# Designing a minibinder against a tapeworm glutathione transferase

The target is a glutathione transferase from the tapeworm family Diphyllobothriidae. The site combines helices bearing aromatic side chains with polar loops and a positively charged stretch near the C-terminus.

Target sequence: MSSDEVQHLKEGDPEPTVNPDKFTLYDMHFCPFCQRVRYTLDYHQIPYDRILISPDSKPSWYLQRNSSGRVPLLLYKNEKHIQSNDIMKFVDEFKGTEASLLNVCGEEGFKKALDLASSIAHSRYKLCYTPDATKADADALKASLSNIDKAIMGPYLMGEELSLADLALFPFLNAWDIMMSRVLKVDSASGDSVETVASQWPNVVKYHQLMSQKPYIMKTAFHDNAFAEFLDTQMAKRPAVKS

Starting binder, 94 residues: SLEADESPAERFLAVVRRAQKAAGIPGAQQDYAENELAEEIPDDEAAAELLADKGNAGKLYAYLGRYFVERLLETPDDDPDLVALRRILRAYRR

Predicted complex (target, then binder):
Amino acid sequence: MSSDEVQHLKEGDPEPTVNPDKFTLYDMHFCPFCQRVRYTLDYHQIPYDRILISPDSKPSWYLQRNSSGRVPLLLYKNEKHIQSNDIMKFVDEFKGTEASLLNVCGEEGFKKALDLASSIAHSRYKLCYTPDATKADADALKASLSNIDKAIMGPYLMGEELSLADLALFPFLNAWDIMMSRVLKVDSASGDSVETVASQWPNVVKYHQLMSQKPYIMKTAFHDNAFAEFLDTQMAKRPAVKS
Amino acid sequence: SLEADESPAERFLAVVRRAQKAAGIPGAQQDYAENELAEEIPDDEAAAELLADKGNAGKLYAYLGRYFVERLLETPDDDPDLVALRRILRAYRR
């Protein structure tokens, strides 16, 4: 079963059996906030089940578990954990403090990563998910990337060791070529190619190459063409602006 | 949705959710925006600061779009958090 081809459950589909002694992640394959959780679980090699929820036809049994309908939701021992950043910390501590990636970056390092992620998440949303992105939206993305480029201490975000900060930020750098092509689409002066645009942020490019190869990043990674099709669907579903 | 004793942060997110649904925003986009906003308002103090700062209306415009904001401003609803949100967006709108 290809990770890109796993079908998301819709209203009318029965809920799969939940094993309360195992982590169950209610998930959406392309969601960067869900990726944060998957990366943390996979880094620590914690077994879990994924229940994929269709965002446009959420099953009523999921809304009964989580009235907001948001994913991710992590279920363990009948306890619900929400908010990707809080779920990451819970998972990170699950096998004890000696293995903790939060200890590598500290609370301040984690907060910095969350702030960098929040900044790029906003501009990425406009460029990738909406049909009305403008040059100003591309300028905002470039500014976020410049800040990330300057913040990368190398080889990882906070220095020589992987930390929880990396797992919080990296989902928003996924589909790099797609993001660069969306910059070119609204601002052709940005460069002649994806490679030319990307050359403005050499630390981000190097960081992306490093992180993309990690087993815990690759395990549930989506293919760029599947994500491009998902984004095209999202743009097509957006209501037209009246007059 | 939940009862009236939700935290201010969850009530604000519920207002955003209702607004996005009324505007026809696709679910994946709704979830993305809500997850991003939830990270910025992790507790009641952060939510109060967000509601007090008119500059944050620009984020809501960016997520919701002009069409939705116009509909929200004209929709009658006595919910105190929706009234507060409309006040902030109205002050930002030119």

The binder's helix 2 lies against target Phe33, His122, Tyr125 and Tyr129. Helix 1 faces the target loop around Ser68 and Arg70, while helix 5 and the loop before helix 2 meet the target's tail. All structures and binding effects here come from computer prediction, so they are presumably sensible estimates, but none has been measured.

Each trial is compared with the template, the best design up to that point.

## Helix 2 and the loop before it

Q: What does I25D do in the binder's loop before helix 2?

A: Predicted affinity falls sharply. Ile25 only grazes target Arg238 and Pro239, yet the aspartate variant cannot be placed reliably. Such light contacts do not explain the loss; a charge here may disturb the binder's own loop.

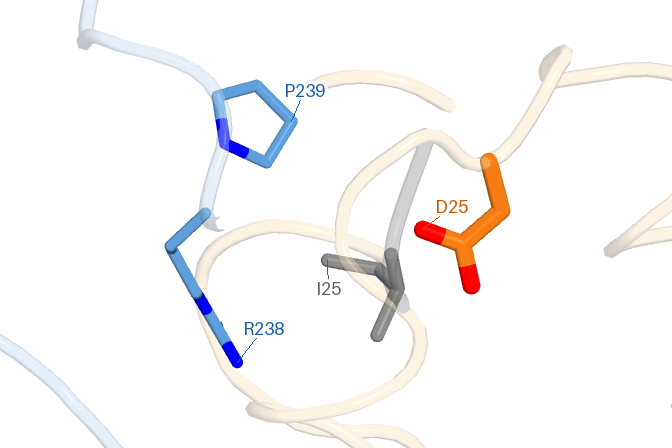
I25D laid onto the template's pose, with the old side chain gray, the new one orange, and target Arg238 and Pro239 blue. The close-ups each come from a single predicted structure, whose polar contacts are dashed; a bond that most other predictions lack is treated as absent in the text.

Q: How does L2F, near the N-terminus, fare with Q29Y and E40R in helix 2?

A: The set is predicted to be harmless, and the template stays. Binder Tyr29 keeps the packing against target Tyr125 and Tyr129 but loses glutamine's hydrogen bonds to Gln234 and Arg238. Arg40 gives up a hydrogen bond to target Ser118, and Phe2 hardly reaches the target. New packing on target Gln234 may compensate.

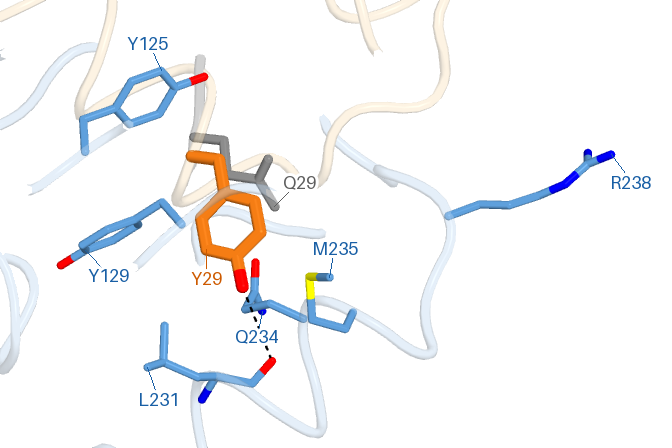
Q29Y among target Tyr125, Tyr129, Gln234 and Arg238.

Q: What if Q29R comes with L13A in helix 1 and R66Y in helix 5?

A: Computed binding goes far down, and no dependable complex emerges. Of the replaced residues, only Gln29 has substantial target contacts. An arginine there might repel target Arg238, though the mutations are not tested separately.

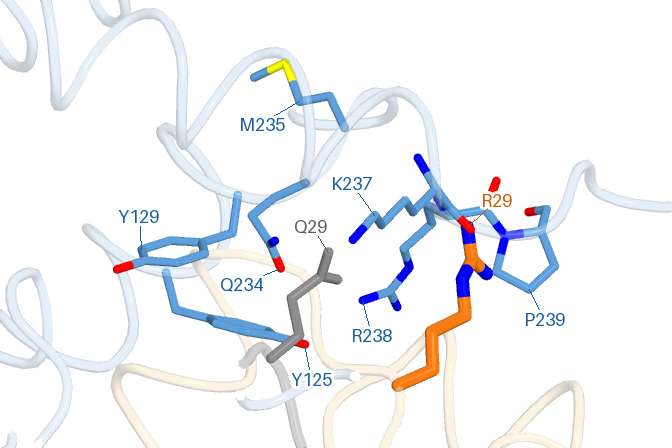
Q29R overlaid on the template's pose near target Tyr125, Tyr129 and Arg238.

Q: What follows from R17Q in helix 1, P26N in the loop and N35V in helix 2?

A: The variant badly underperforms in silico, and its position is uncertain. In the template, Arg17 hydrogen-bonds to the backbone of target Ser68, Pro26 rests on target Lys237 and Arg238, and Asn35 bonds to the backbone of target Val71. Valine's side chain cannot make that bond, which is one possible cause.

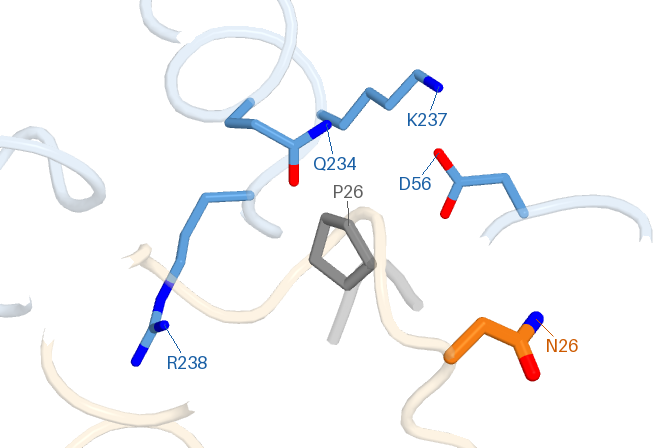
P26N overlaid on the template's pose beside target Lys237 and Arg238.

Q: And P26D combined with N35S and E39D in helix 2?

A: These are predicted to impair binding severely, leaving no trustworthy pose. Binder Asn35 reaches target Phe33 and Val71, and Glu39 forms a salt bridge with target Arg36. Serine and aspartate preserve the polarity but may be too short; losing the proline could also matter.

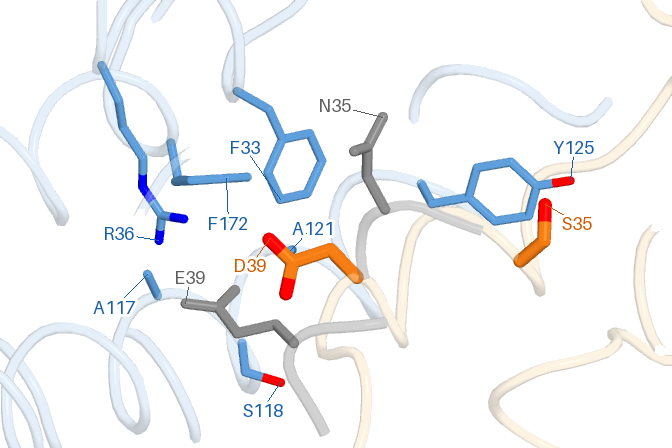
E39D and N35S overlaid on the template's pose near target Phe33 and Arg36.

## The flanks of helix 2 and the target's tail

Q: What happens with A33L and E34L in helix 2, plus A62S in helix 4?

A: Predicted affinity rises, and all three enter the template. Leu33 packs against target Tyr125, where alanine has no stable contact. Leu34 still lies against target Arg70, though glutamate's salt bridge is gone, and Ser62 makes no lasting contact. Binder Glu6 and Glu10 also gain hydrogen bonds to target Ser67 and Ser68. Added nonpolar packing plausibly helps, but no single mutation can be credited.

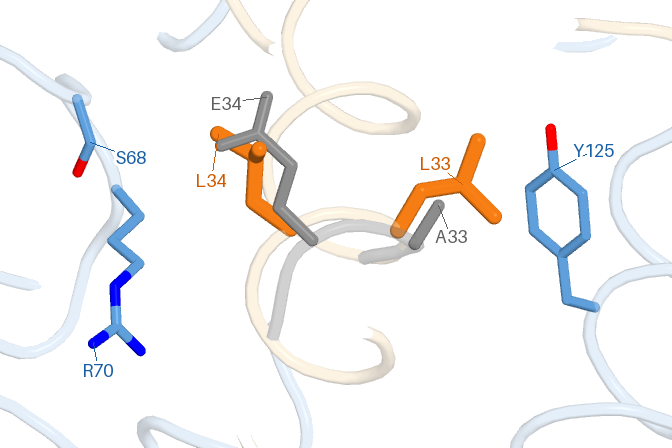
E34L and A33L with target Ser68, Arg70 and Tyr125.

Q: What does the loop mutation P26L do alone?

A: Computed binding holds about level, so proline stays. Leucine only brushes target Arg238, and hydrogen bonds disappear from binder Gly27 to target Asp56 and from binder Gln29 to target Tyr125 and Arg238. Binder Asn35 gains packing on target Arg70. Proline itself appears dispensable.

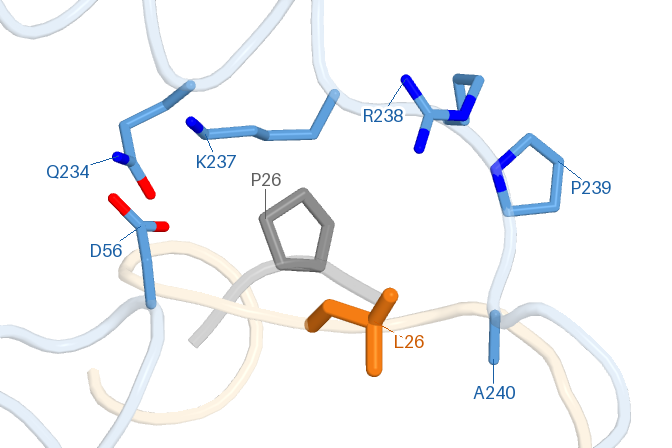
P26L near target Asp56, Lys237 and Arg238.

Q: How does the charge reversal E40K in helix 2 fare?

A: It outperforms the template in silico and is carried forward. Glu40 by now only skims target Ser118, and lysine has no steady partner. Binder Pro26 and Asp31 gain packing on target Gln234 and Met28, respectively, but the local contacts do not explain the improvement.

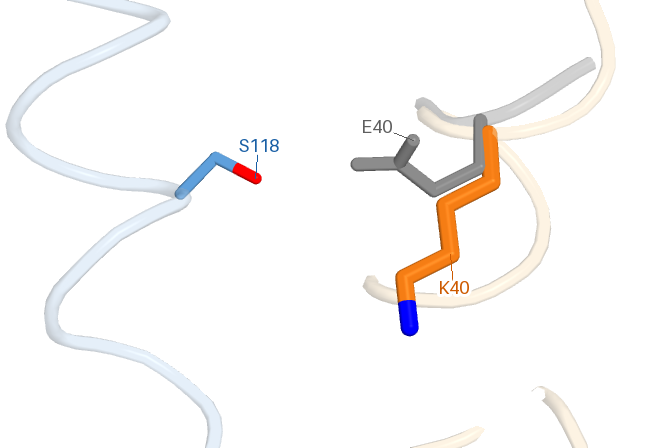
E40K beside target Ser118.

Q: What is the effect of Y67D in helix 5?

A: Predicted affinity is essentially unchanged, and the template is kept. Tyr67 lies against target Arg238 and Val241 and hydrogen-bonds to the backbone of Pro239. Aspartate does none of this, suggesting that these contacts add little.

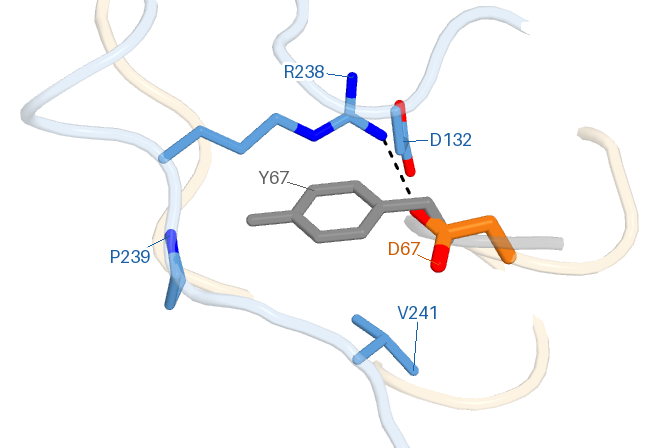
Y67D with target Arg238, Pro239 and Val241.

## The central face of helix 2

Q: What comes of A28N and D31L in helix 2, with E74D in helix 5?

A: Together they are predicted to be very harmful, with no credible placement on the target. Ala28 nestles against target Pro55, Phe230 and Gln234, where asparagine may not fit. Asp31 hydrogen-bonds to the backbone of target Val71, as a leucine side chain cannot. Glu74 touches target Lys242. The blame cannot be divided.

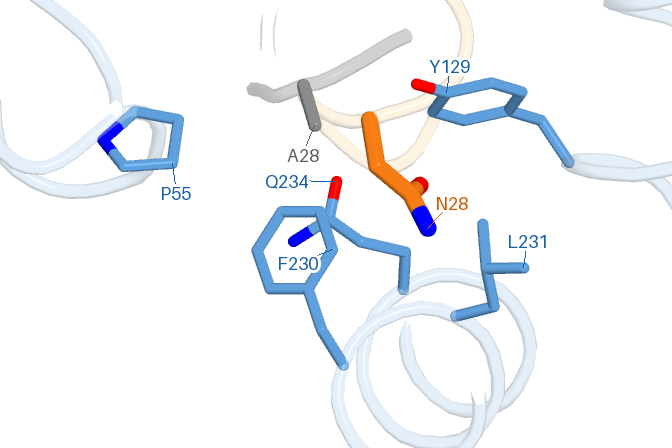
A28N overlaid on the template's pose among target Pro55, Phe230 and Gln234.

Q: How about Y32L in helix 2, with R71Y and E74Y in helix 5?

A: Computed binding goes down. Tyr32 packs against target Pro32, Ala121, Tyr125 and Tyr129 and bonds to the Ala121 backbone. Leucine picks up target Phe33 but loses Ala121 and Tyr125, probably for lack of reach and a hydroxyl. The new tyrosines also give up contacts with target Pro239 and Lys242, which may contribute.

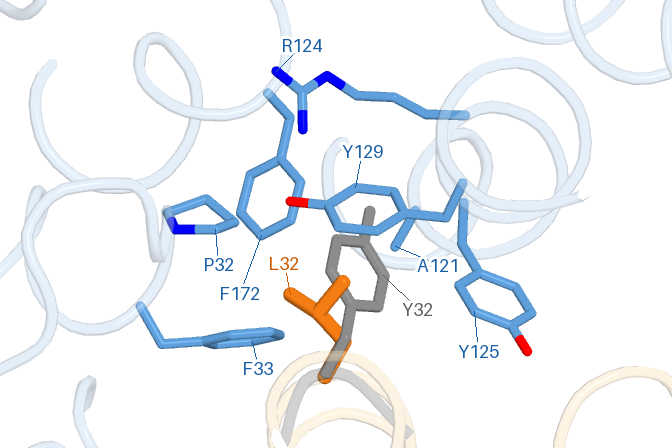
Y32L among target Pro32, Phe33, Ala121, Tyr125 and Tyr129.

Q: What does E36W do, one turn further along helix 2?

A: It is predicted to impair binding. Glu36 sits against target Ala121 and hydrogen-bonds to both the backbone and side chain of His122. Tryptophan still touches target His122 but bonds to Ser118 instead. Distant contacts with target Ser67, Ser68 and Arg70 are lost, suggesting that the bulky ring shifts the binder.

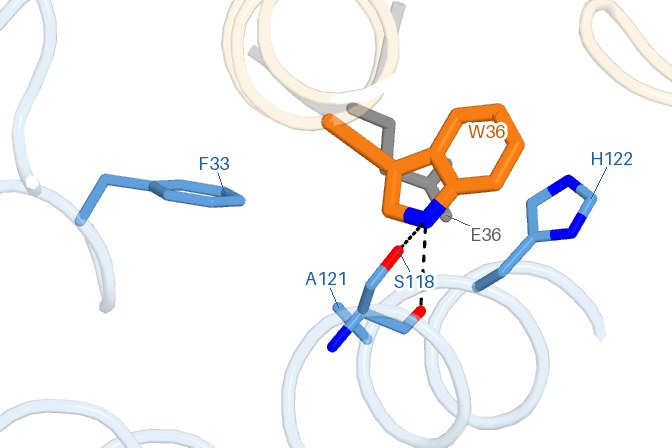
E36W with target Ser118, Ala121 and His122.

Q: What results from Q29M with the loop mutations E6D and D79P?

A: This variant underperforms in silico. Met29 packs against target Tyr125, Tyr129, Gln234 and Arg238 but lacks glutamine's hydrogen bonds. Asp6 keeps the bonds to target Ser67 and adds a salt bridge to Lys80, while Pro79 stays clear of the target. Tyrosine at position 29 also loses hydrogen bonds in an earlier, neutral trial, so the cause remains unclear.

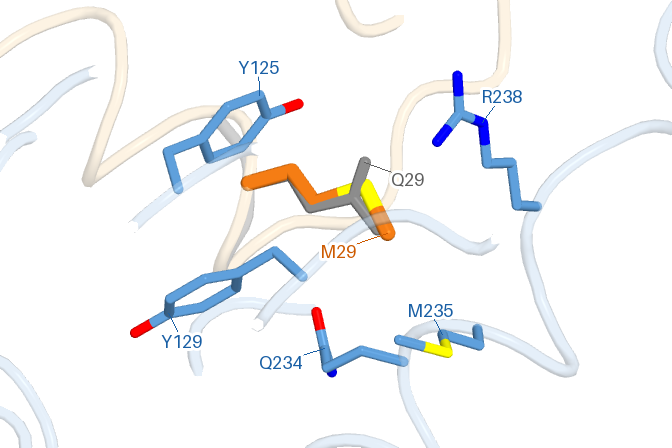
Q29M among target Tyr125, Tyr129, Gln234 and Arg238.

Q: How does G27V fare at the start of helix 2?

A: Predicted affinity falls steeply. Valine presses on target Pro55 and Asp56, replacing glycine's backbone hydrogen bond to Asp56. Binder Pro26 loses target Gln234 and Lys237, and Ala28 loses target Phe230. Since P26L sheds the same bond without penalty, crowding or backbone strain seems the likelier explanation.

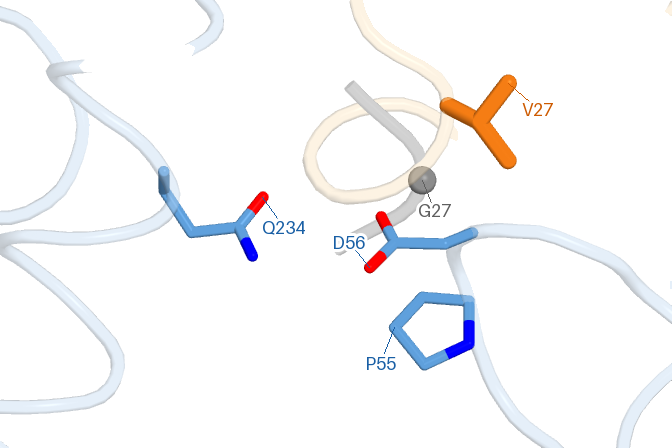
G27V beside target Pro55, Asp56 and Gln234.

Q: What if E36W is joined by D31A in helix 2 and R71L in helix 5?

A: Computed binding goes down heavily, and the complex cannot be modelled with confidence. This is a larger loss than with E36W alone. Alanine removes the carboxylate with which Asp31 bonds to target Val71, a plausible cause, although replacing Arg71, which rests on target Pro239, may also count.

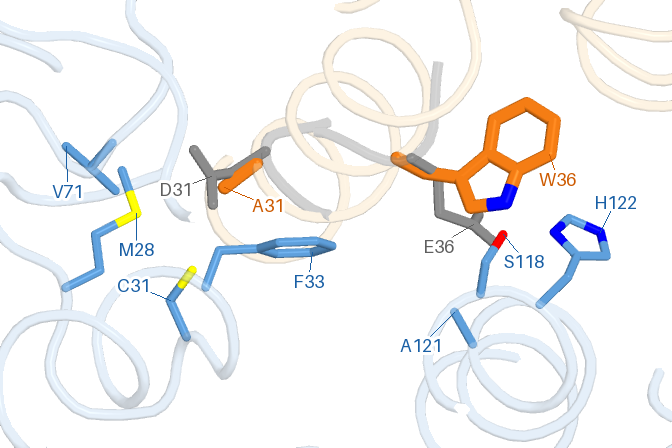
E36W and D31A overlaid on the template's pose near target Met28, Val71 and His122.

## The rim: helices 1 and 5

Q: What does E10Y do in helix 1?

A: The mutation is predicted to be harmful. Glu10 forms a salt bridge with target Arg70, bonds to Ser68 and touches Ile82. Tyrosine trades these for a hydrogen bond to target Ser67, which binder Glu6 releases. An acid appears better suited to this loop.

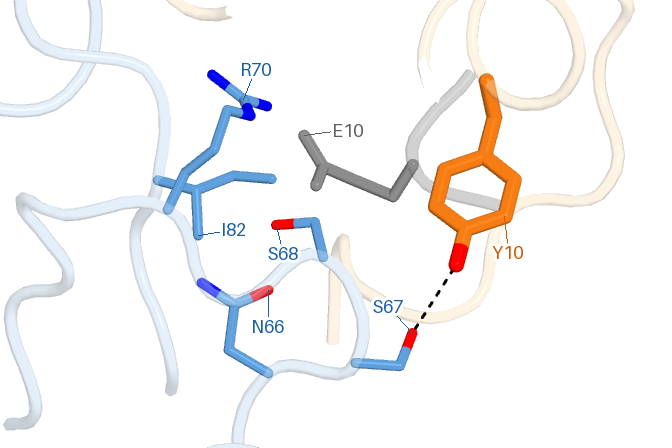
E10Y with target Ser67, Ser68, Arg70 and Ile82.

Q: And Y67E in helix 5?

A: It roughly matches the template in silico and is not adopted. Glutamate loses tyrosine's contacts with the target's tail and sits near the similarly charged target Asp132. As with Y67D, the position seems tolerant.

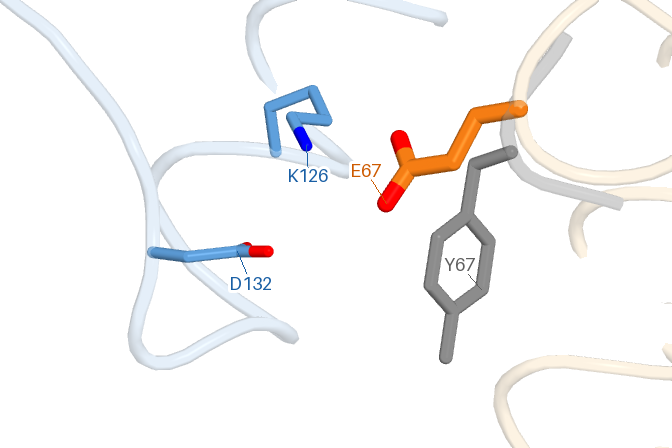
Y67E near target Lys126 and Asp132, with the template laid onto the new pose.

## What the target wants from a binder

The best design carries A33L, E34L, E40K and A62S. It far outperforms the starting binder in silico, and its interface is predicted with confidence.

Best design: SLEADESPAERFLAVVRRAQKAAGIPGAQQDYLLNELAEKIPDDEAAAELLADKGNAGKLYSYLGRYFVERLLETPDDDPDLVALRRILRAYRR

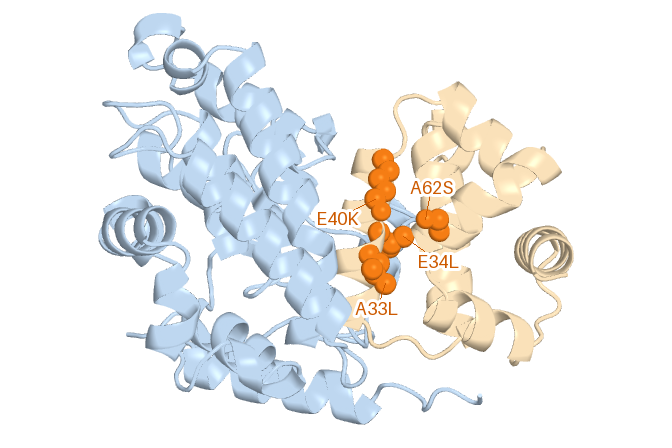
The whole complex, with the target pale blue, the binder pale orange and side chains that differ from the start as orange spheres.

The predictions favor an interface carried by binder helix 2. It begins with small residues, Gly27 and probably Ala28, beside target Pro55 and Asp56. Tyr32 and Leu33 supply aromatic and nonpolar packing around target Tyr125, alongside Gln29, while Leu34 rests on target Arg70. Polar side chains of suitable length appear to anchor the helix: Asp31 and Asn35 at the backbone of target Val71, Glu36 at target His122, and Glu39 at target Arg36. Among these binder positions, only 27 and 36 are tested singly.

Elsewhere in the binder, the predictions favor glutamate at position 10 and lysine over glutamate at 40, and they tolerate leucine at 26 and acids at 67. They argue against aspartate at 25, valine at 27, tryptophan at 36 and tyrosine at 10 and, less certainly, against shortening the polar anchors or making them nonpolar.